# Substitutions in a minibinder designed against a fish CARD protein

The target was a CARD domain-containing protein from the Percomorphaceae, a group of fishes, and the sequence used may represent only one of its domains. The site was mostly helical, combining a stretch rich in leucine and methionine near the C-terminus with polar and charged residues from earlier in the chain.

Target sequence: MSARVPAAERLLTVRSQFIERVSEPVLNKLLDKLLQQRVINDQEMESVRSKQSRADKARDMIDTVRRKSSEASSLLIAALCEADRCLSTDLNLNEDRLGKMLMEMTQRLKVSCLMNKGW

Starting binder, a helical minibinder of 65 residues: SSERLRRDLRKNFEELFEVADSKEELIRLLGHIRNGIEVYGKKYGQLEEGMEIYEELYKEFVALA

The two are predicted to dock like this:
Amino acid sequence: MSARVPAAERLLTVRSQFIERVSEPVLNKLLDKLLQQRVINDQEMESVRSKQSRADKARDMIDTVRRKSSEASSLLIAALCEADRCLSTDLNLNEDRLGKMLMEMTQRLKVSCLMNKGW
Amino acid sequence: SSERLRRDLRKNFEELFEVADSKEELIRLLGHIRNGIEVYGKKYGQLEEGMEIYEELYKEFVALA
């Protein structure tokens, strides 16, 4: 039986620990990835960056993402696993298969378009 | 060449088709491929060709779901 907990629920479950423990360097890596994958737009990225504290940045990020589609939450989970494996492991966040696949698909397409241009 | 772009887009469609649990989920996930074409197809001058291939594959895979 395939039992998949929705990614937004996984994010809600870990919300307070993510806010408490994520570092600012990791938050910067996550912002870059979320923008690349179009999970967030420039306005949402600036909102996170404008927060005064690391905790407020983390709060803004996780709440913005978990209120979007399930794919958005999957992408954040996969990005966290890449950016901070120790934290993701401690939070029992197994790498989200869908999120990893979506990131790989985006990279494949980017390379394909670049190679078709010729440089 | 369009051969590489077509092959890689088809692979992306195939992977989403395999993991989607419903037609509605497939259609939603296919939006991520379209977004990528809008970003990287536009950036590297492949937007029109990418969208043509996308529309062909969309019709093919949605009909199968």

All structures and changes in binding were computed, and none was measured in the laboratory. Each step made one or two substitutions in the baseline, meaning the best design up to that point, and was compared with it. Substitutions always refer to the binder.

## Step 1. D8T

D8T, in helix 1, left the modelled interface about as good as before. Like the aspartate, threonine touched target R108 and S112 and hydrogen-bonded to S112, suggesting that a neutral hydroxyl could stand in for the carboxylate. Binder L9 and I37 lost contact with target L109 at no evident cost. The starting design remained the baseline.

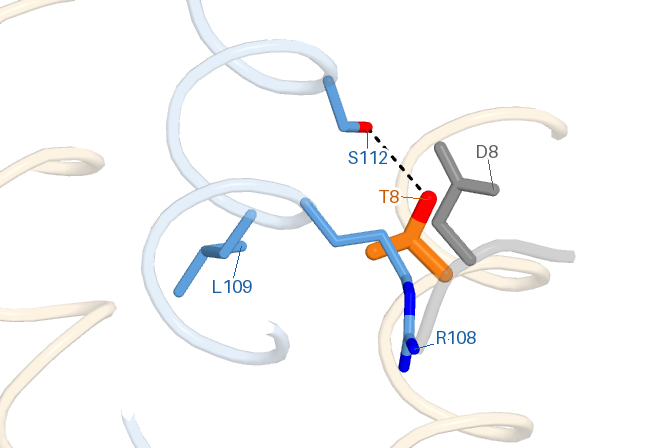
D8T beside target R108, L109 and S112, with the old side chain gray, the new one orange and target residues blue. Only one of the repeated predictions is pictured each time, with dashes for its possible hydrogen bonds; a bond that most other predictions lack is treated as absent in the text.

## Step 2. D8S and G36A

Together, D8S and G36A were predicted to destabilize the complex and were not kept. Serine preserved the hydrogen bond to target S112 but no longer packed against it or R108. In helix 2, the glycine had only grazed target L109, whereas alanine pressed against T106. Lost packing or crowding by the new methyl group could each have been responsible.

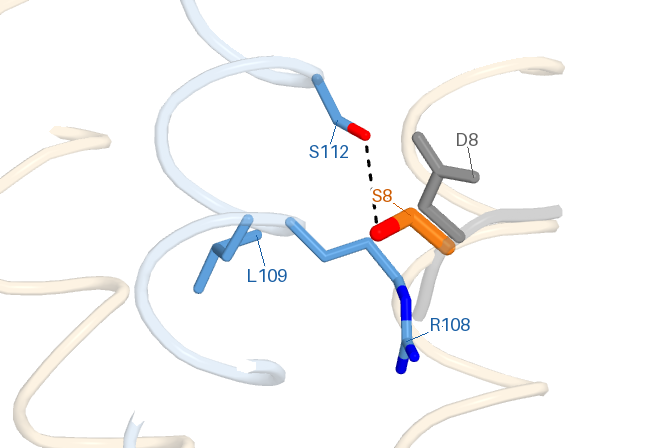
D8S with target R108, L109 and S112.

## Step 3. V39D

With V39D, in helix 2, the modelled interface improved. Valine had merely rested against target R38, while aspartate formed a salt bridge with it, and binder N35 gained a hydrogen bond to the same arginine. Answering the positive charge probably served better than a nonpolar contact. This variant became the baseline.

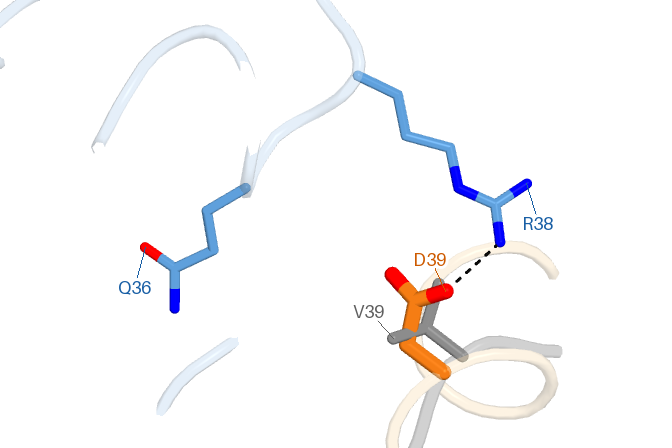
V39D with target Q36 and R38.

## Step 4. K11D and E38P

The pair K11D and E38P was predicted to be severely damaging and was discarded. Binder K11, in helix 1, had lain against the like-charged target R108, and binder E38 had formed a salt bridge with target R38. The variant could not be placed reliably, so its contacts were unknown. Proline within helix 2 was a plausible culprit, since it cannot donate a backbone hydrogen bond, but its effect was not isolated.

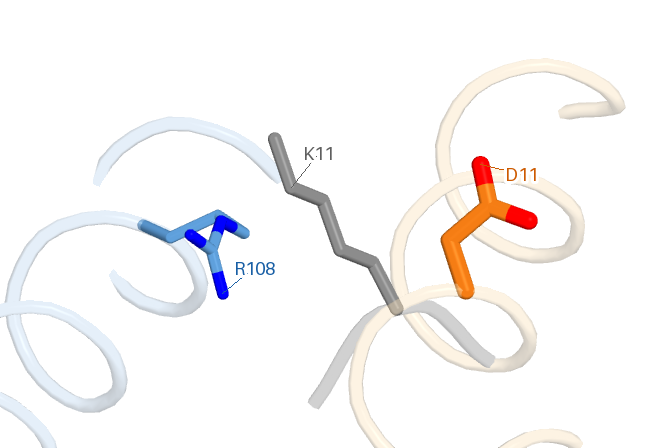
K11D laid onto the baseline's pose, with target R108.

## Step 5. L16Y

The modelled interface deteriorated sharply with L16Y, which was dropped. This helix 1 leucine had packed against target M105, and tyrosine reached both M105 and M101. Contacts shifted elsewhere: binder L5 met target S112 and N116 and binder I33 met L109, while binder D8 left R108 and binder L9 left L109. The bulky, polar-tipped ring may have disturbed the seating of the helix.

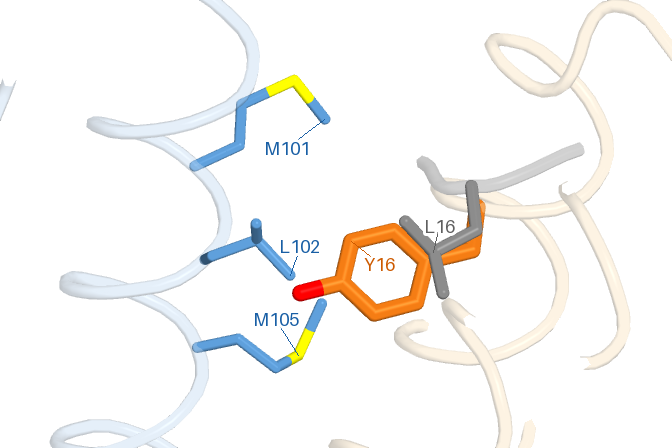
L16Y with target M101, L102 and M105.

## Step 6. E15L and E49V

Combining E15L with E49V was predicted to destabilize the complex, so the baseline stood. In helix 1, leucine exchanged the glutamate's salt bridge with target R108 for packing against M101. In helix 3, position 49 went from a marginal touch on target N116 to no consistent contact. The lost salt bridge seemed the likelier cause, although the substitutions were not separated.

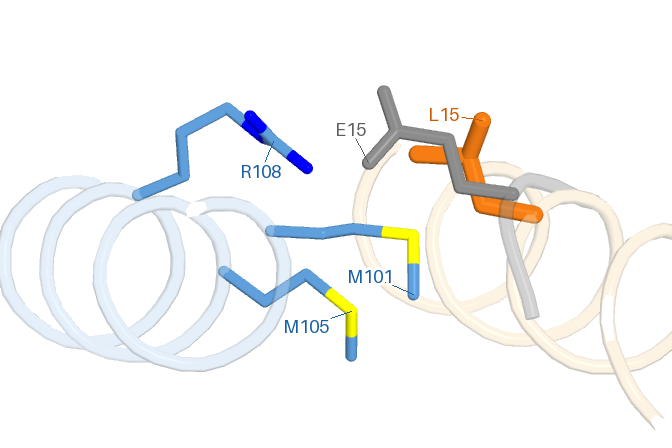
E15L with target M101, M105 and R108.

## Step 7. L29R

L29R, in helix 2, was predicted to be highly damaging and was set aside. Leucine had sat against target E71 and L98, and with arginine no dependable binding arrangement emerged. Although arginine could in principle have paired with E71, a long charged side chain probably fitted poorly into this partly nonpolar spot.

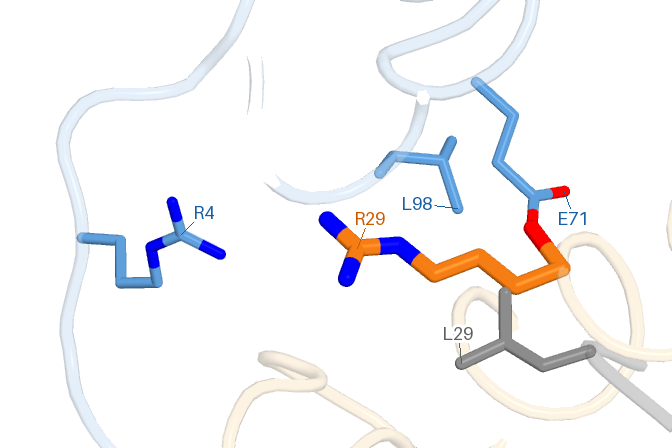
L29R with target R4, E71 and L98.

## Step 8. S1P

S1P, at the binder's N-terminus, was predicted to be tolerated, with no gain to justify keeping it. The hydrogen bond to target N116 involved the backbone and survived, which may explain why the side chain mattered little. Binder E15 also picked up a contact with target M101.

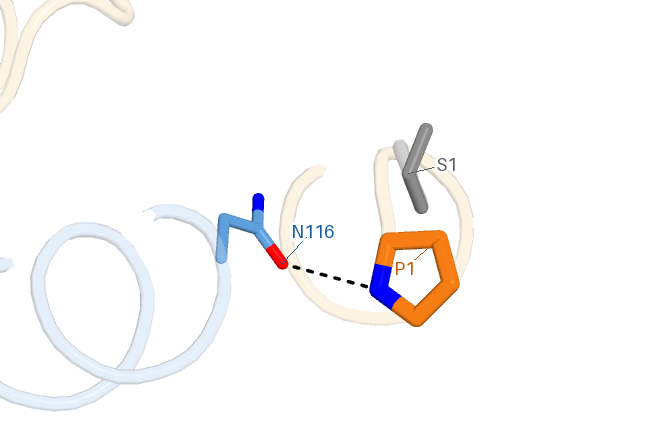
S1P with target N116.

## Step 9. L16H

L16H was predicted to destabilize the complex greatly and was rejected. The leucine's contact with target M105 gave way to a model too uncertain to interpret. Histidine is smaller than tyrosine, so size alone seemed an incomplete explanation for the two results here. The position more likely disfavored rigid rings bearing polar atoms.

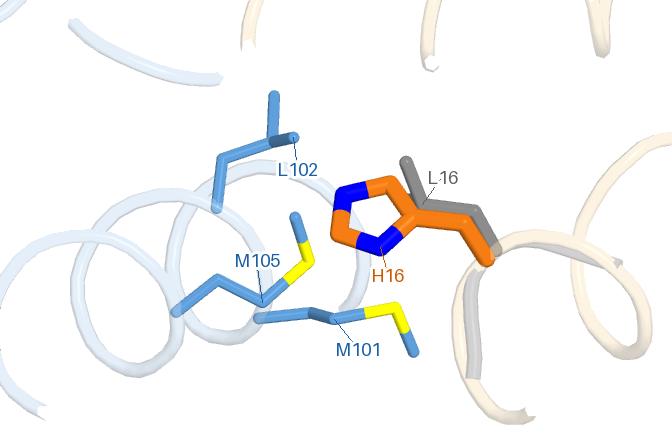
L16H laid onto the baseline's pose, with target M101, L102 and M105.

## Step 10. Y40R

Under Y40R, in helix 2, the modelled interface deteriorated severely, and the tyrosine was retained. It had lain against target K110 and C113 and, in this baseline, hydrogen-bonded to Q36. Arginine kept the packing but lost the hydrogen bond. That loss, along with a positive charge brought close to K110, may have accounted for the result.

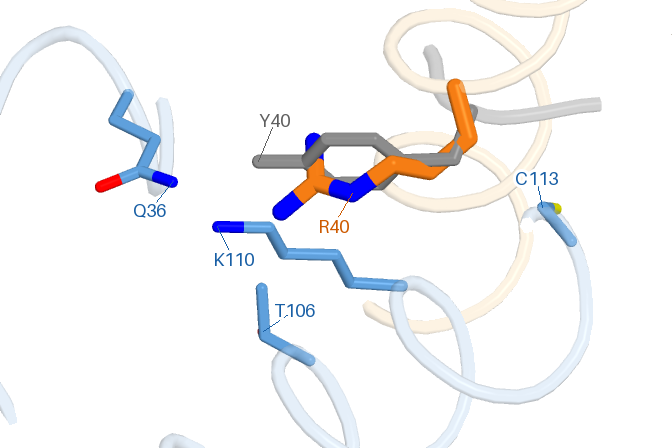
Y40R with target Q36, T106, K110 and C113.

## Step 11. N12M and E49L

N12M and E49L together were predicted to be advantageous. In helix 1, asparagine had touched target M105 and hydrogen-bonded to its backbone and to R108. Methionine gave up those bonds and nestled against M105, R108 and L109, while position 49 still only brushed target N116. Elsewhere, binder L5 gained contacts with target S112 and N116, binder E25 approached the like-charged E71, and binder R4, D8 and L9 lost some packing.

Better nonpolar filling at position 12 was a reasonable explanation, though a contribution from L49 could not be excluded. Both substitutions joined V39D in the new baseline.

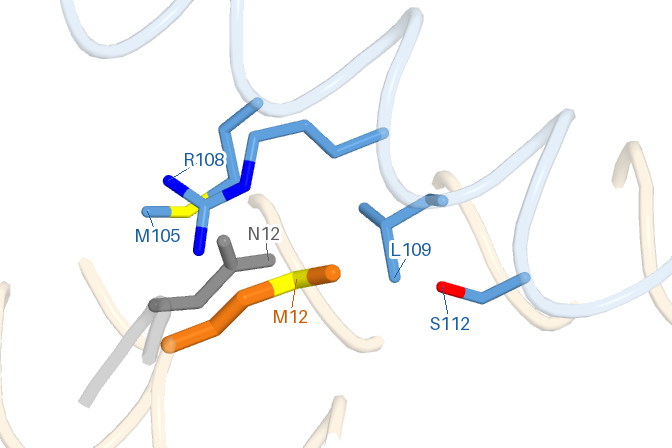
N12M with target M105, R108, L109 and S112.

## Step 12. Q46Y

Q46Y, in helix 3, was predicted to destabilize the complex and was not adopted. Glutamine had touched target C113 and N116 and hydrogen-bonded to N116. Tyrosine left C113 and instead lay against N116 and K117, bonding to their backbone, while binder L5 lost hold of target S112 and N116. The new contacts apparently did not repay those displaced by the larger ring.

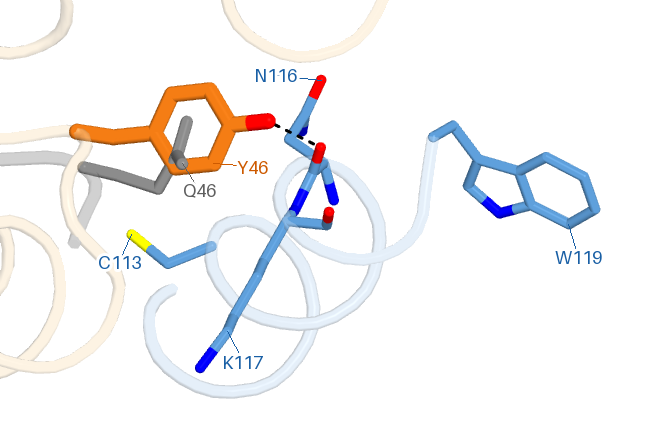
Q46Y with target C113, N116, K117 and W119.

## Step 13. D8S and Y40E

When D8S was paired with Y40E, the modelled interface deteriorated, and neither was kept. Serine again held only the hydrogen bond to target S112. Glutamate touched target T106, L109 and K110 but lost the tyrosine's links to Q36 and C113. Binder E18 gained a salt bridge with target R97, yet binder M12 slipped off M105 and binder H32 lost its bond to Q37. Neither charge tried at position 40 appeared to replace the ring, although D8S may have shared the blame.

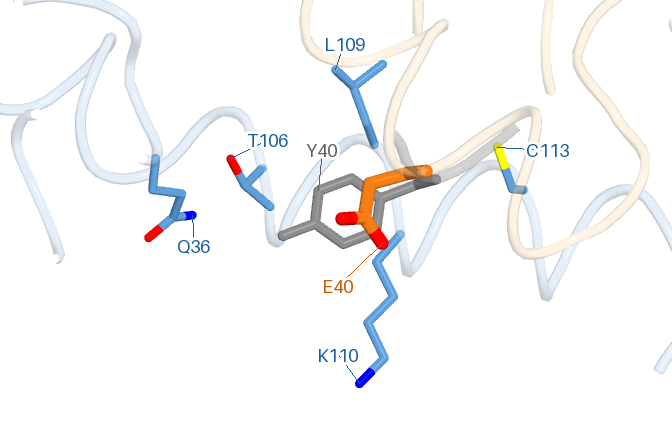
Y40E with target Q36, T106, L109, K110 and C113.

## Step 14. K11D and M12K

K11D with M12K was predicted to be very damaging and was abandoned. Position 11, already scarcely in contact with target R108, had no lasting contact as aspartate. Lysine at 12 kept the methionine's packing partners and added a hydrogen bond to target S112, but brought its charge close to R108. Repulsion and a partly buried charge were plausible causes. K11D, however, had now appeared in two severe losses and could not be cleared.

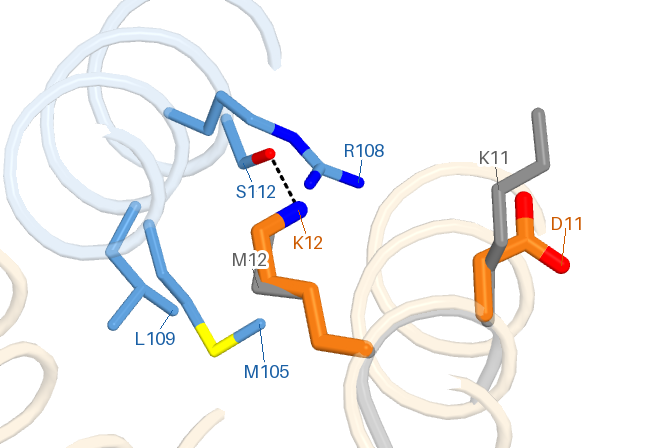
M12K and K11D with target M105, R108, L109 and S112.

## Step 15. E15D and H32N

The combination of E15D and H32N was predicted to destabilize the complex, leaving the baseline unchanged. Aspartate kept the salt bridge with target R108 and also touched M101. In helix 2, the histidine had hydrogen-bonded to target Q37, T106 and the backbone of L102, whereas asparagine retained only the packing against L102. The missing bonds pointed to position 32 without proving it responsible.

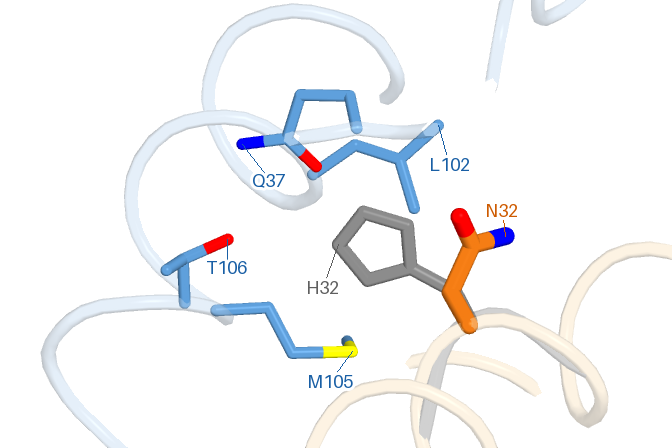
H32N with target Q37, L102, M105 and T106.

## Step 16. H32I and I33L

H32I and I33L, neighbors in helix 2, made the modelled interface deteriorate greatly and were not carried forward. Isoleucine at 32 lost the histidine's hydrogen bonds and its contact with target L102, touching E71 instead. Position 33 stayed against target M105, binder I37 reached L109, and binder L29 lost L98. The result again suggested a need for the histidine's polar bonds, though the altered shape at 33 may have contributed.

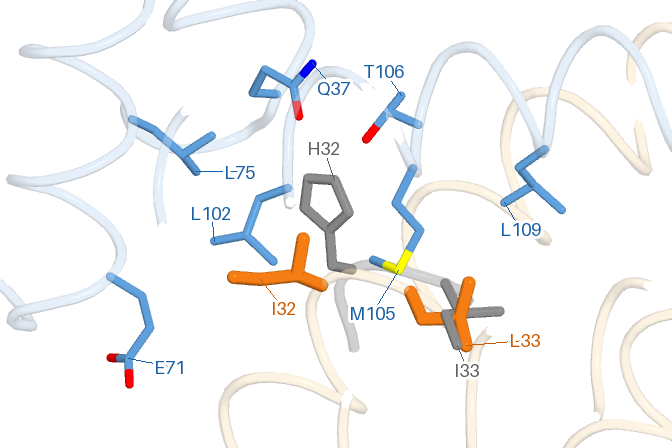
H32I and I33L with target Q37, E71, L102, M105 and T106.

## Step 17. S1M and D8E

S1M and D8E were jointly predicted to be neutral, and the baseline was retained. Position 1 only skimmed target N116 with either side chain. Glutamate at 8 lost the hydrogen bond to target S112 and most of its contact there, while binder R4 regained target M115. The bond to S112 therefore seemed dispensable, unless other shifts compensated for it.

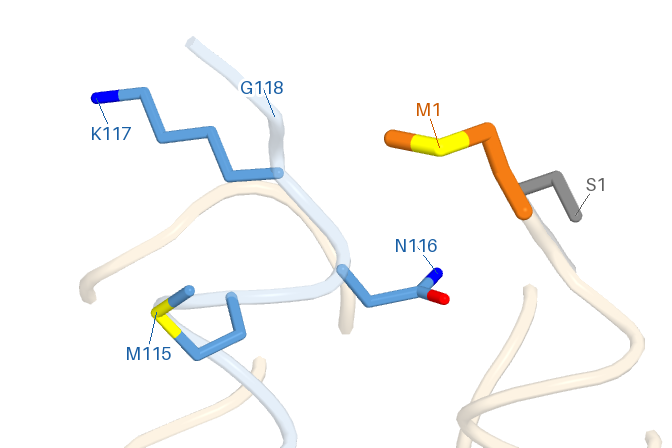
S1M with target M115, N116, K117 and G118.

## Step 18. R28K

Although it conserved the charge, R28K was predicted to be damaging and was not taken up. This helix 2 arginine had packed against target E71 and formed a salt bridge with it, whereas lysine hardly reached that residue. The longer reach and broad guanidinium group of arginine were probably needed.

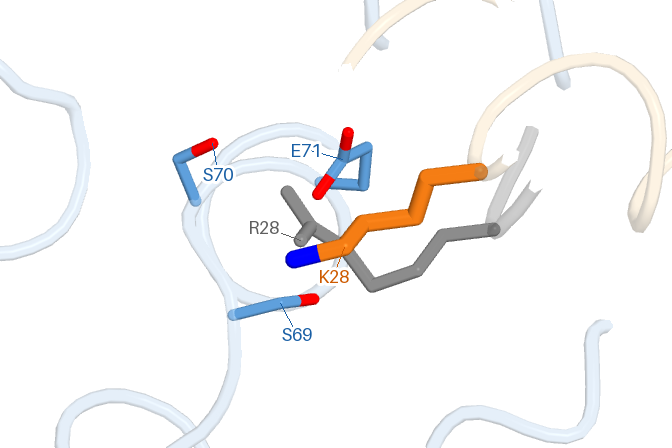
R28K with target S69, S70 and E71.

## Step 19. E38A and L49M

E38A with L49M was predicted to be tolerated but offered no advantage, so it was not adopted. Alanine lost the salt bridge with target R38, and binder N35 lost its hydrogen bond to that arginine. Position 49 stayed at the fringe of target N116. Binder D39 may have been sufficient to satisfy R38.

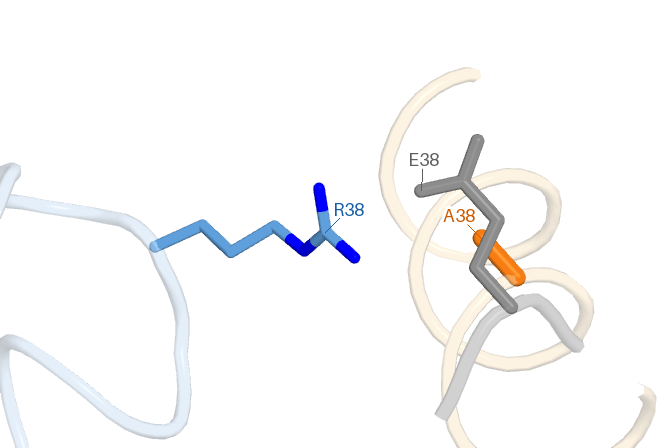
E38A with target R38.

## The final design and the target's preferences

The best design was the baseline from step 11, carrying N12M, V39D and E49L. Its interface was modelled with confidence, and it was predicted to bind better than the starting design.

Final sequence: SSERLRRDLRKMFEELFEVADSKEELIRLLGHIRNGIEDYGKKYGQLELGMEIYEELYKEFVALA

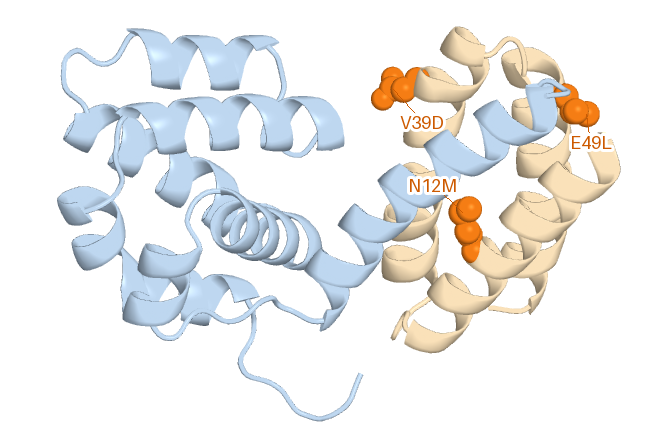
The final complex, with the target pale blue, the binder pale orange and the side chains that differ from the start shown as orange spheres.

The predictions favored a nonpolar center, in which binder M12, L16, L29 and I33 covered target L98, L102, M105 and L109. Flexible or branched nonpolar side chains suited this region. Variants with polar rings at 16 or positive charges at 12 or 29 fared very poorly.

Around that center, the predictions favored specific polar partners: aspartate at binder position 39 for target R38, arginine at 28 for E71, and probably an acid at 15 for R108. They also favored histidine at 32 for target Q37, L102 and T106, tyrosine at 40 for Q36, K110 and C113, and glutamine at 46 for C113 and N116. The evidence for positions 12, 15 and 32 came only from paired substitutions.

Binder positions 1, 8, 38 and 49 accepted some variation, though variants with serine at 8, proline at 38, valine at 49 or aspartate at 11 all did worse in the pairings tried. Overall, the models favored close nonpolar fit and well-placed polar groups over larger side chains that merely reached more of the target.